Mutating a nanobody against a PsbP C-terminal domain protein

An aspartate on a target helix, paired with arginines from the starting nanobody, is the most distinctive residue of this site. Nearby lie acidic strands and a nonpolar patch. The target is a PsbP C-terminal domain-containing protein from Chloracidobacterium. All structures and binding outcomes here are computed estimates, and none has been measured.

Target sequence: MASDLRASAFSPGPDLAKAFRWGALAWLGLWLLMAPAPAQSGRQRERPDEKPRGGFELVSAEGGFRVRLPRGFEQPKREESSNGAVVVFTSAAANETACQVAVRTFARPELGNATADQVMDAARDALLRPYRGAIEQEDSYVVQGHPARAVFFSGARGDKAVFGRVDFIFASPRLYQLAIVATFPVELDRDDVQRFFESFTLLNP

Starting nanobody: QVQLVESGGGLVQAEGSLRLSCLVSGDTFSKHALGWYRQAPGKQREFVARITRRGKTYYADSVRGRFTISKDNSKKTLYLQMGSLQPEDTAVYYCRLRSYRTYWGQGTQVTVSS

Here is the predicted structure of the unmutated complex.
């Protein structure tokens, strides 16, 4: 029947596919949460003598990483899944551009015998689904000995075209996801956007 | 290792034409997006044109309709056909290969005299 073909054709094993179906919507598919921040938010905690110069540096000891956001992105908003397995940091900038860093910690049964490539394929497909995204380019590389993937994609959100880059770093049992999504493709070409991806550092390799 | 070598720059009169070439070494030419950027003296490097792996093209507004990006996979060569050149187009032009890291050529000078 069609259900068996769908399981084998569209996703890895059932536990891994289930793990990403709803989690991906929480990560980037809900960038509706990037609506312009209302001015009524009180943000009176700034220190007058501290000035960001090359973009906000995000350090997560609990997530085991450090990364420097591009210029124009404010301090990221942290959100966590109900079971704590997914932590997402999001920030927005001008020109409808979003930045996300996410960490997913898998339980052993979720991973099973999945390879790094299978995990990253599942995460990629789950991320692209809300955008109906097409992969424009995909590169494999290594971060501190761990498998990594850079995915450049195009897609849509409603009637607007979107363009993005998402990198995955699989440091088992954790998957890290770094994303820039924009409505203007030139935003992905900025040198500090390239440095965002290059600055990602695992603290517990 | 990826190397990019630009050629075809030079001095040209306003309203003239020039064709830039970028030879890409290695096995990566057909697998990656390629582009042209330029940097005028005292300014930051700016986007000119991009061609994706599948051949879709993108242009900066300032060059749309005057410049054409293309590629030849068999020759591993990226091209920029520049027409209706203006003095504002004077810059060093750089070839770019997009990967998880960015690779740049050394650049070729284009000078448009009035």
């Amino acid at each position: 029947m069609a259900s068996d073909l769908r399981a084998s054709a569209f996703s890895p094993g059932p536990d891994l596919a289930k793990a990403f179906r709803w989690g991906a919507l929480a990560w980037l598919g809900l960038w509706l949460l990037m609506a312009p921040a209302p001015a009524q938010s009180g943000r009176q905690r700034e220190r007058p003598d501290e000035k960001p110069r090359g973009g906000f540096e995000l350090v997560s000891a609990e997530g085991g990483f450090r990364v420097r956001l591009p210029r124009g992105f404010e301090q990221p908003k942290r959100e966590e899944s109900s079971n704590g397995a997914v932590v997402v940091f999001t920030s927005a900038a001008a020109n409808e551009t979003a930045c996300q860093v996410a960490v997913r910690t898998f339980a052993r049964p979720e991973l099973g015998n999945a390879t790094a490539d299978q995990v990253m394929d599942a995460a990629r497909d789950a991320l692209l689904r809300p955008y109906r995204g097409a992969i424009e380019q995909e590169d494999s590389y290594v971060v501190q000995g761990h498998p990594a993937r850079a995915v450049f994609f195009s897609g849509a959100r409603g009637d607007k075209a979107v363009f993005g880059r998402v990198d995955f770093i699989f440091a088992s049992p954790r998957l890290y996801q770094l994303a820039i999504v924009a409505t203007f493709p030139v935003e992905l070409d900025r040198d500090d956007v390239q440095r965002f991806f290059e600055s990602f550092t695992l603290l517990n390799p | 290792q990826v190397q990019l070598v630009e050629s075809g720059g030079g001095l040209v009169q306003a309203e003239g034409s020039l064709r830039l070439s970028c030879l890409v070494s290695g096995d990566t030419f057909s697998k990656h997006a390629l582009g042209w950027y330029r940097q005028a003296p005292g300014k930051q490097r700016e986007f000119v044109a991009r061609i994706t792996r599948r051949g879709k093209t993108y242009y900066a507004d300032s060059v749309r309709g005057r410049f054409t990006i293309s590629k030849d996979n068999s020759k591993k060569t990226l091209y920029l056909q520049m027409g209706s050149l203006q003095p504002e187009d004077t810059a060093v032009y750089y070839c770019r290969l997009r990967s998880y890291r960015t690779y740049w050529g050394q650049g070729t000078q284009v000078t448009v005299s009035s």

Numbering is sequential along each chain and follows no antibody scheme. Each round makes one mutation in the incumbent, the best binder design so far.

1. The binder's Thr102, in CDR3, only grazes target Gln194. True or false: compared with the starting design, T102L changes binding very little? Prediction: False; binding deteriorates sharply. The variant cannot be placed on the target with confidence, so its contacts are unknown. Leucine may be too bulky and nonpolar for this spot.

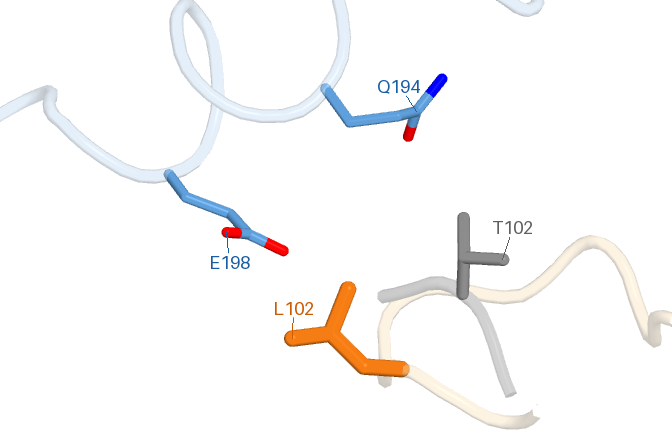
T102L laid onto the earlier pose, with the old side chain gray, the new one orange, and target Gln194 and Glu198 blue. In every panel, a dashed line is a polar contact in that particular model; the description keeps to bonds found in a majority of the models.

2. In CDR1, His32 rests against target Gln137 and hydrogen-bonds to Asp139. Is H32M worth making? Prediction: Probably not; binding is expected to fall. Methionine touches both target residues but forms no hydrogen bond, which suggests that the aspartate needs a polar partner.

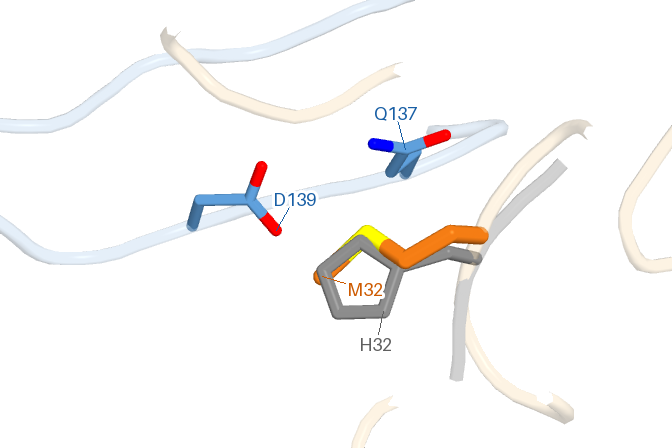
H32M with target Gln137 and Asp139.

3. Lys56, in CDR2, makes no lasting contact with the target. Is the K56T variant an improvement over the incumbent? Prediction: Yes, an improvement in binding. Threonine makes no lasting contact either, so the contacts leave the gain unexplained. K56T is carried forward.

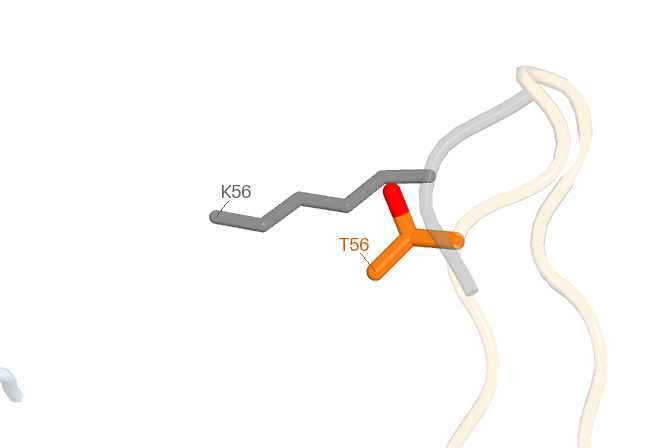
K56T, with no target residue close enough to draw.

4. In the new incumbent, binder Thr102 hydrogen-bonds to target Gln194. True or false: T102Q would favor binding? Prediction: False; it would strongly disfavor binding. Glutamine touches Gln194 without the hydrogen bond, and the binder shifts. In its framework, Tyr37 loses a hydrogen bond to the backbone of target Asp189, and Arg45 loses a salt bridge to target Asp191. Though polar, glutamine is probably too large here, like leucine.

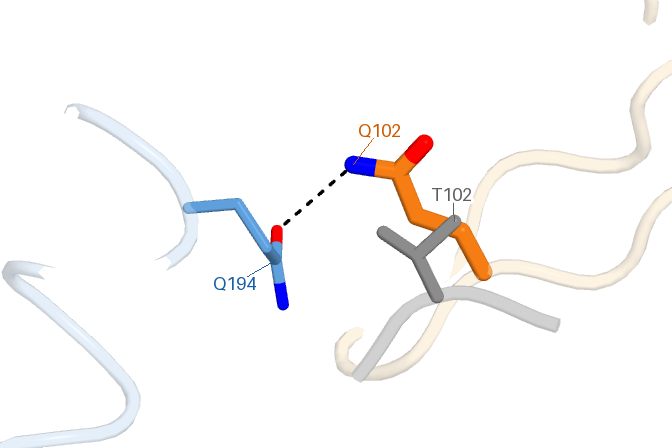
T102Q with target Gln194.

5. Ala33, in CDR1, hydrogen-bonds through its backbone to target Gln137. Is A33L an upgrade for binding? Prediction: No, it is a downgrade. The backbone bond survives, but the binder moves. Its Arg98 gains a salt bridge to target Asp189, while its Tyr37, Arg45 and Phe47 lose contacts with target Asp189, Asp191 and Val186, respectively. The added bulk seems to displace the framework.

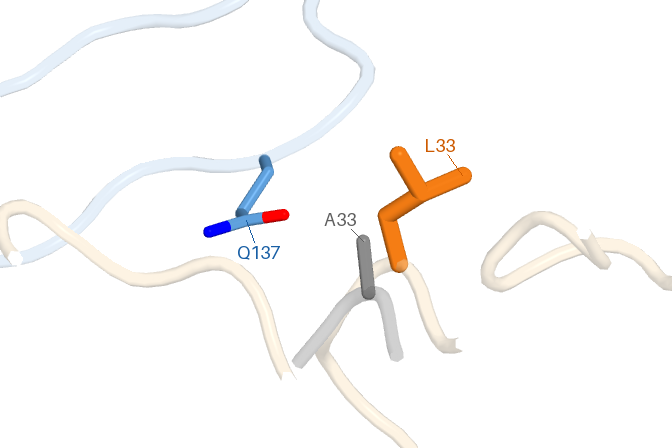
A33L with target Gln137.

6. Arg98, in CDR3, forms a salt bridge with target Glu136, lies against Phe152, and hydrogen-bonds to Gln137 through both backbone and side chain. Is the R98A variant worth pursuing? Prediction: No, it binds worse. Alanine keeps only the backbone bond, and binder Arg45 also parts from target Asp191. A methyl group probably cannot replace arginine's reach and polar tip.

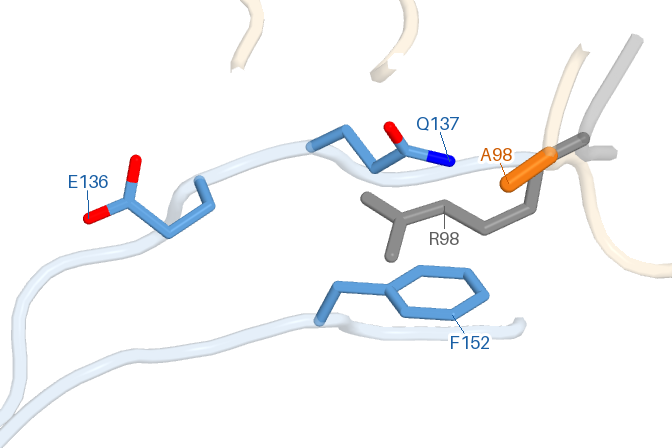
R98A with target Glu136, Gln137 and Phe152.

7. Arg54, in CDR2, just brushes target Ile135. True or false: compared with the incumbent, R54N changes binding very little? Prediction: True. Asparagine finds no steady partner, so the arginine's light contact apparently contributes little. The incumbent stays as it is.

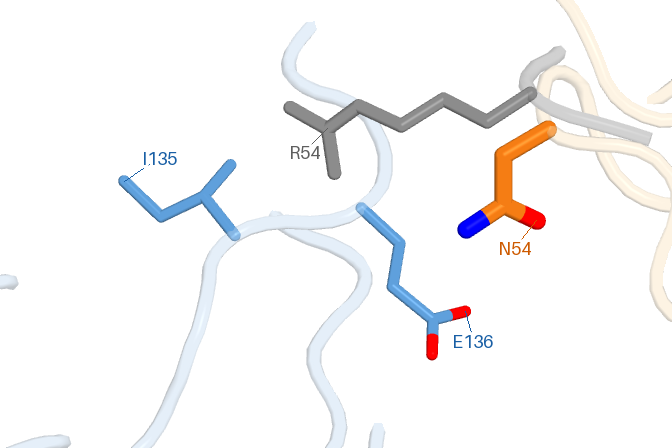
R54N with target Ile135 and Glu136.

8. Tyr58, in CDR2, sits against target Phe163 and Pro185. Is Y58R worth a try? Prediction: Probably not; binding is expected to fall steeply. Arginine hardly reaches Pro185, and the pose changes. Binder Tyr37 and Phe47 lose contacts with target Asp189, and binder Arg45 loses its salt bridge. A charged group likely suits this nonpolar patch poorly.

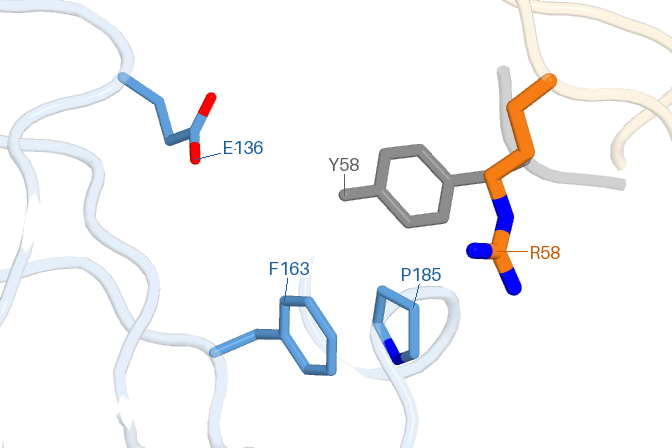
Y58R with target Glu136, Phe163 and Pro185.

9. Binder Arg54 still has only its faint contact with target Ile135. Is the R54Y variant an improvement for binding? Prediction: No, it is a large step backward. Tyrosine settles on target Phe163 and Pro185 in an altered pose. Binder His32, Ala33 and Tyr37 lose hydrogen bonds, binder Lys31 meets target Glu136 and Gln137, and binder Asp27 approaches the like charge of target Asp139. Since asparagine is tolerated here, the aromatic ring may be drawing the binder into a poorer arrangement.

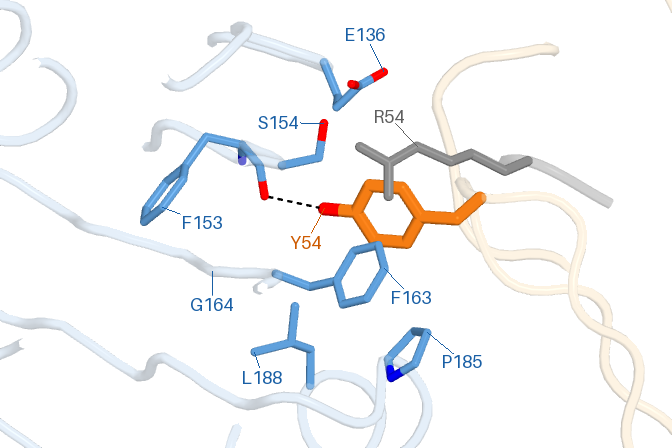
R54Y, with the old binder laid onto the new pose, near target residues including Glu136, Phe163 and Pro185.

10. The ring of binder Tyr58 lies on target Phe163 and Pro185. True or false: relative to the incumbent, Y58L would favor binding? Prediction: True. Leucine nestles against target Pro185 and Val186. Binder Arg98 also trades its side-chain hydrogen bond to target Gln137 for a salt bridge to Asp189. Taken with Y58R, this suggests that the patch rewards a nonpolar fit and needs no aromatic ring. The incumbent becomes K56T+Y58L.

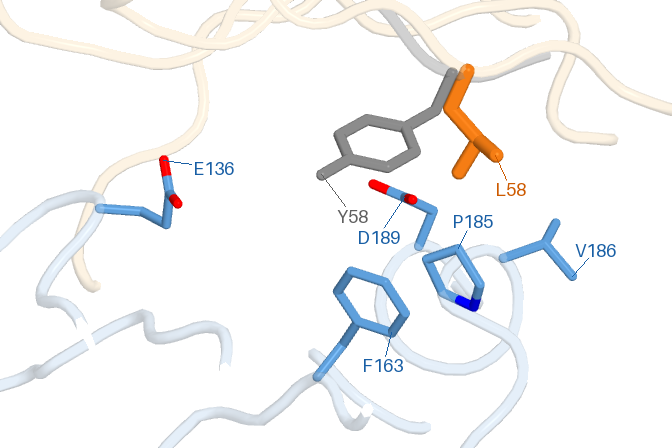
Y58L with target residues including Phe163, Pro185 and Val186.

11. Arg50, in CDR2, forms a salt bridge with target Asp189. Is R50K an upgrade for binding? Prediction: No, it is a downgrade. Lysine keeps the bridge, yet binder Tyr37, Arg45 and Phe47 lose contacts with target Asp189, Asp191 and Val186, respectively. Charge alone appears insufficient, and arginine's flat guanidinium group may hold a geometry that supports those framework contacts.

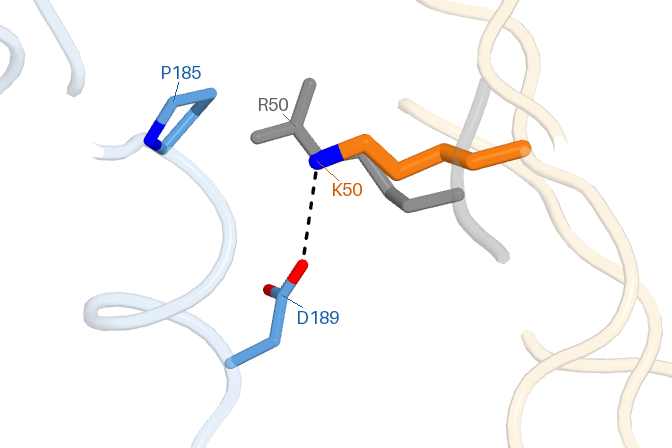
R50K with target Pro185 and Asp189.

12. Binder Thr102 still hydrogen-bonds to target Gln194. Is the T102S variant worth pursuing? Prediction: Yes, it binds better. Serine keeps the bond, and binder Arg96 gains its own hydrogen bond to Gln194. Dropping a methyl group while keeping the hydroxyl may relieve crowding, which would also fit the results for leucine and glutamine. The incumbent becomes K56T+Y58L+T102S.

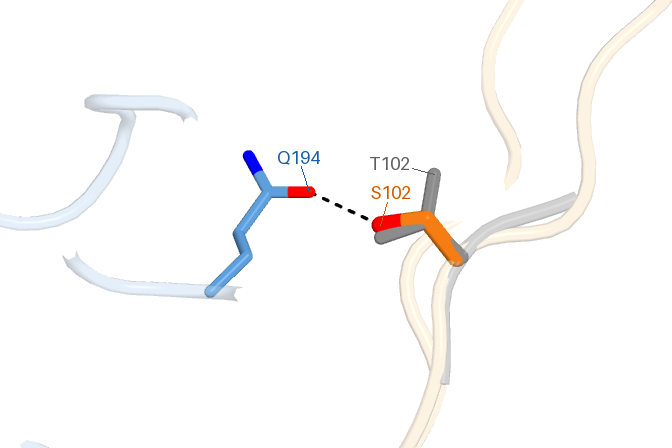
T102S with target Gln194.

13. In this incumbent, binder Arg98 leans on target Phe152 and bonds through its backbone to Gln137. True or false: R98V changes binding very little? Prediction: False; binding deteriorates sharply. Valine keeps both contacts, so they do not explain the loss. The pose does shift, perhaps because a side chain that branches next to the backbone fits awkwardly.

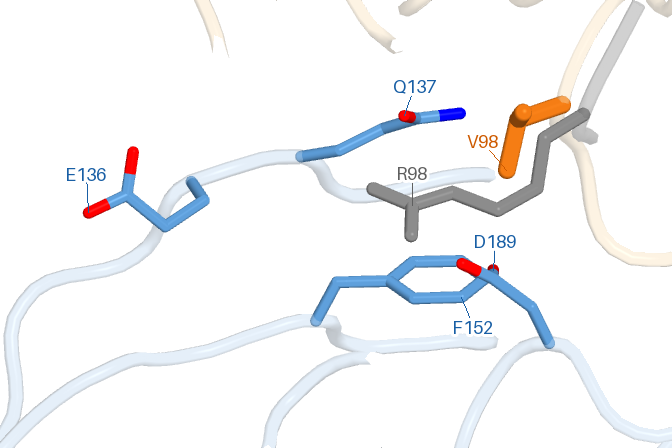
R98V with target Glu136, Gln137, Phe152 and Asp189.

14. Binder Arg98 remains in contact with target Gln137 and Phe152. Is R98S worth making? Prediction: Probably not; weaker binding is expected. Serine keeps the backbone bond to Gln137 but no longer touches Phe152. Binder Arg50 now presses against target Asp189, while binder Tyr100 loses its backbone bond to target Asp139. Like alanine, serine is probably too short to stand in for arginine.

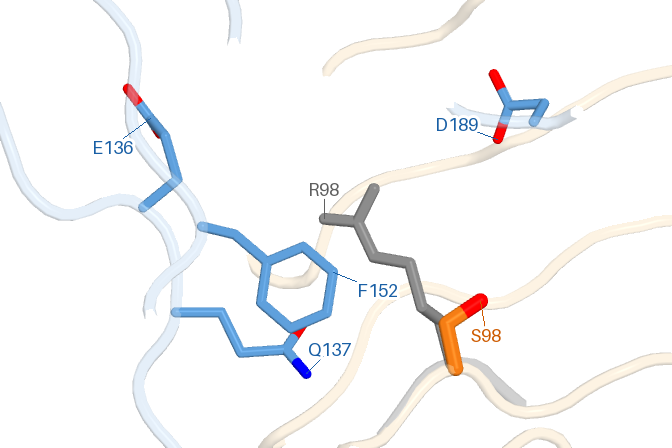
R98S with target Glu136, Gln137, Phe152 and Asp189.

15. Tyr100, in CDR3, rests on target Tyr141, and its backbone hydrogen-bonds to target Asp139 and Arg165. Is the Y100V variant an improvement for binding? Prediction: No, it is a large step backward. Valine still touches Tyr141 and bonds to Arg165, but both it and binder Ser99 lose their hydrogen bonds to Asp139. The broad aromatic ring may be what holds this loop in line with the target strand.

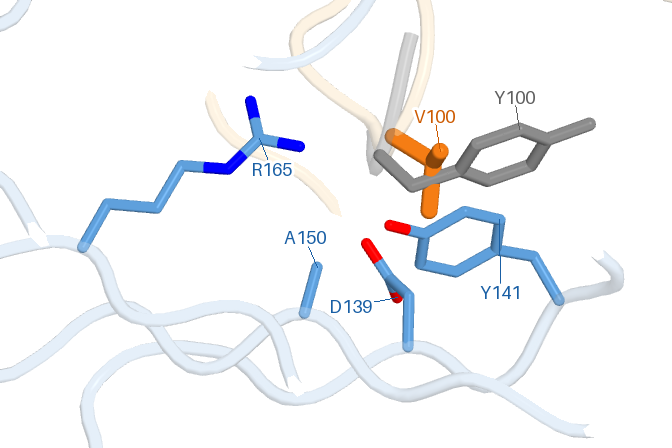
Y100V with target Asp139, Tyr141, Ala150 and Arg165.

The best design overall is K56T+Y58L+T102S. It is predicted to bind far better than the starting nanobody, and its interface is modelled with confidence.

Final sequence: QVQLVESGGGLVQAEGSLRLSCLVSGDTFSKHALGWYRQAPGKQREFVARITRRGTTLYADSVRGRFTISKDNSKKTLYLQMGSLQPEDTAVYYCRLRSYRSYWGQGTQVTVSS

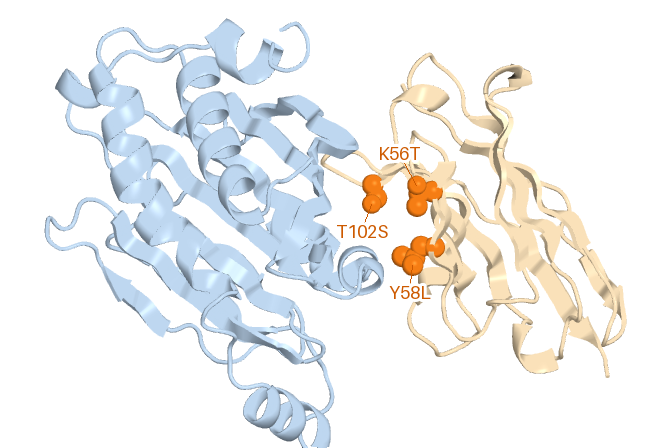
The final complex, with the target pale blue, the binder pale orange, and the side chains changed by K56T+Y58L+T102S as orange spheres.

Along the target's strands, the predictions favor hydrogen bonds supported by large side chains. Binder His32, Ser99 and the Tyr100 backbone engage target Asp139, while the backbones of binder Ala33 and Arg98 hold target Gln137. The models prefer histidine at binder position 32, a long arginine at 98 against target Phe152, and an aromatic ring at 100 against target Tyr141.

On the helical side, they favor keeping binder Arg50 paired with target Asp189, a nonpolar leucine at 58 against target Pro185 and Val186, and a small hydroxyl side chain at 102 for target Gln194. Binder Arg96, Tyr37, Arg45 and Phe47 also carry this side of the interface, although no round mutates them. Threonine is preferred to lysine at binder position 56, for no evident structural reason.

The predictions argue against extra bulk at binder positions 33 and 102, lysine at 50, tyrosine at 54, arginine at 58, and shorter side chains at 98 and 100. Several of these mutations keep a local contact while disturbing others, so judge each one across the whole interface.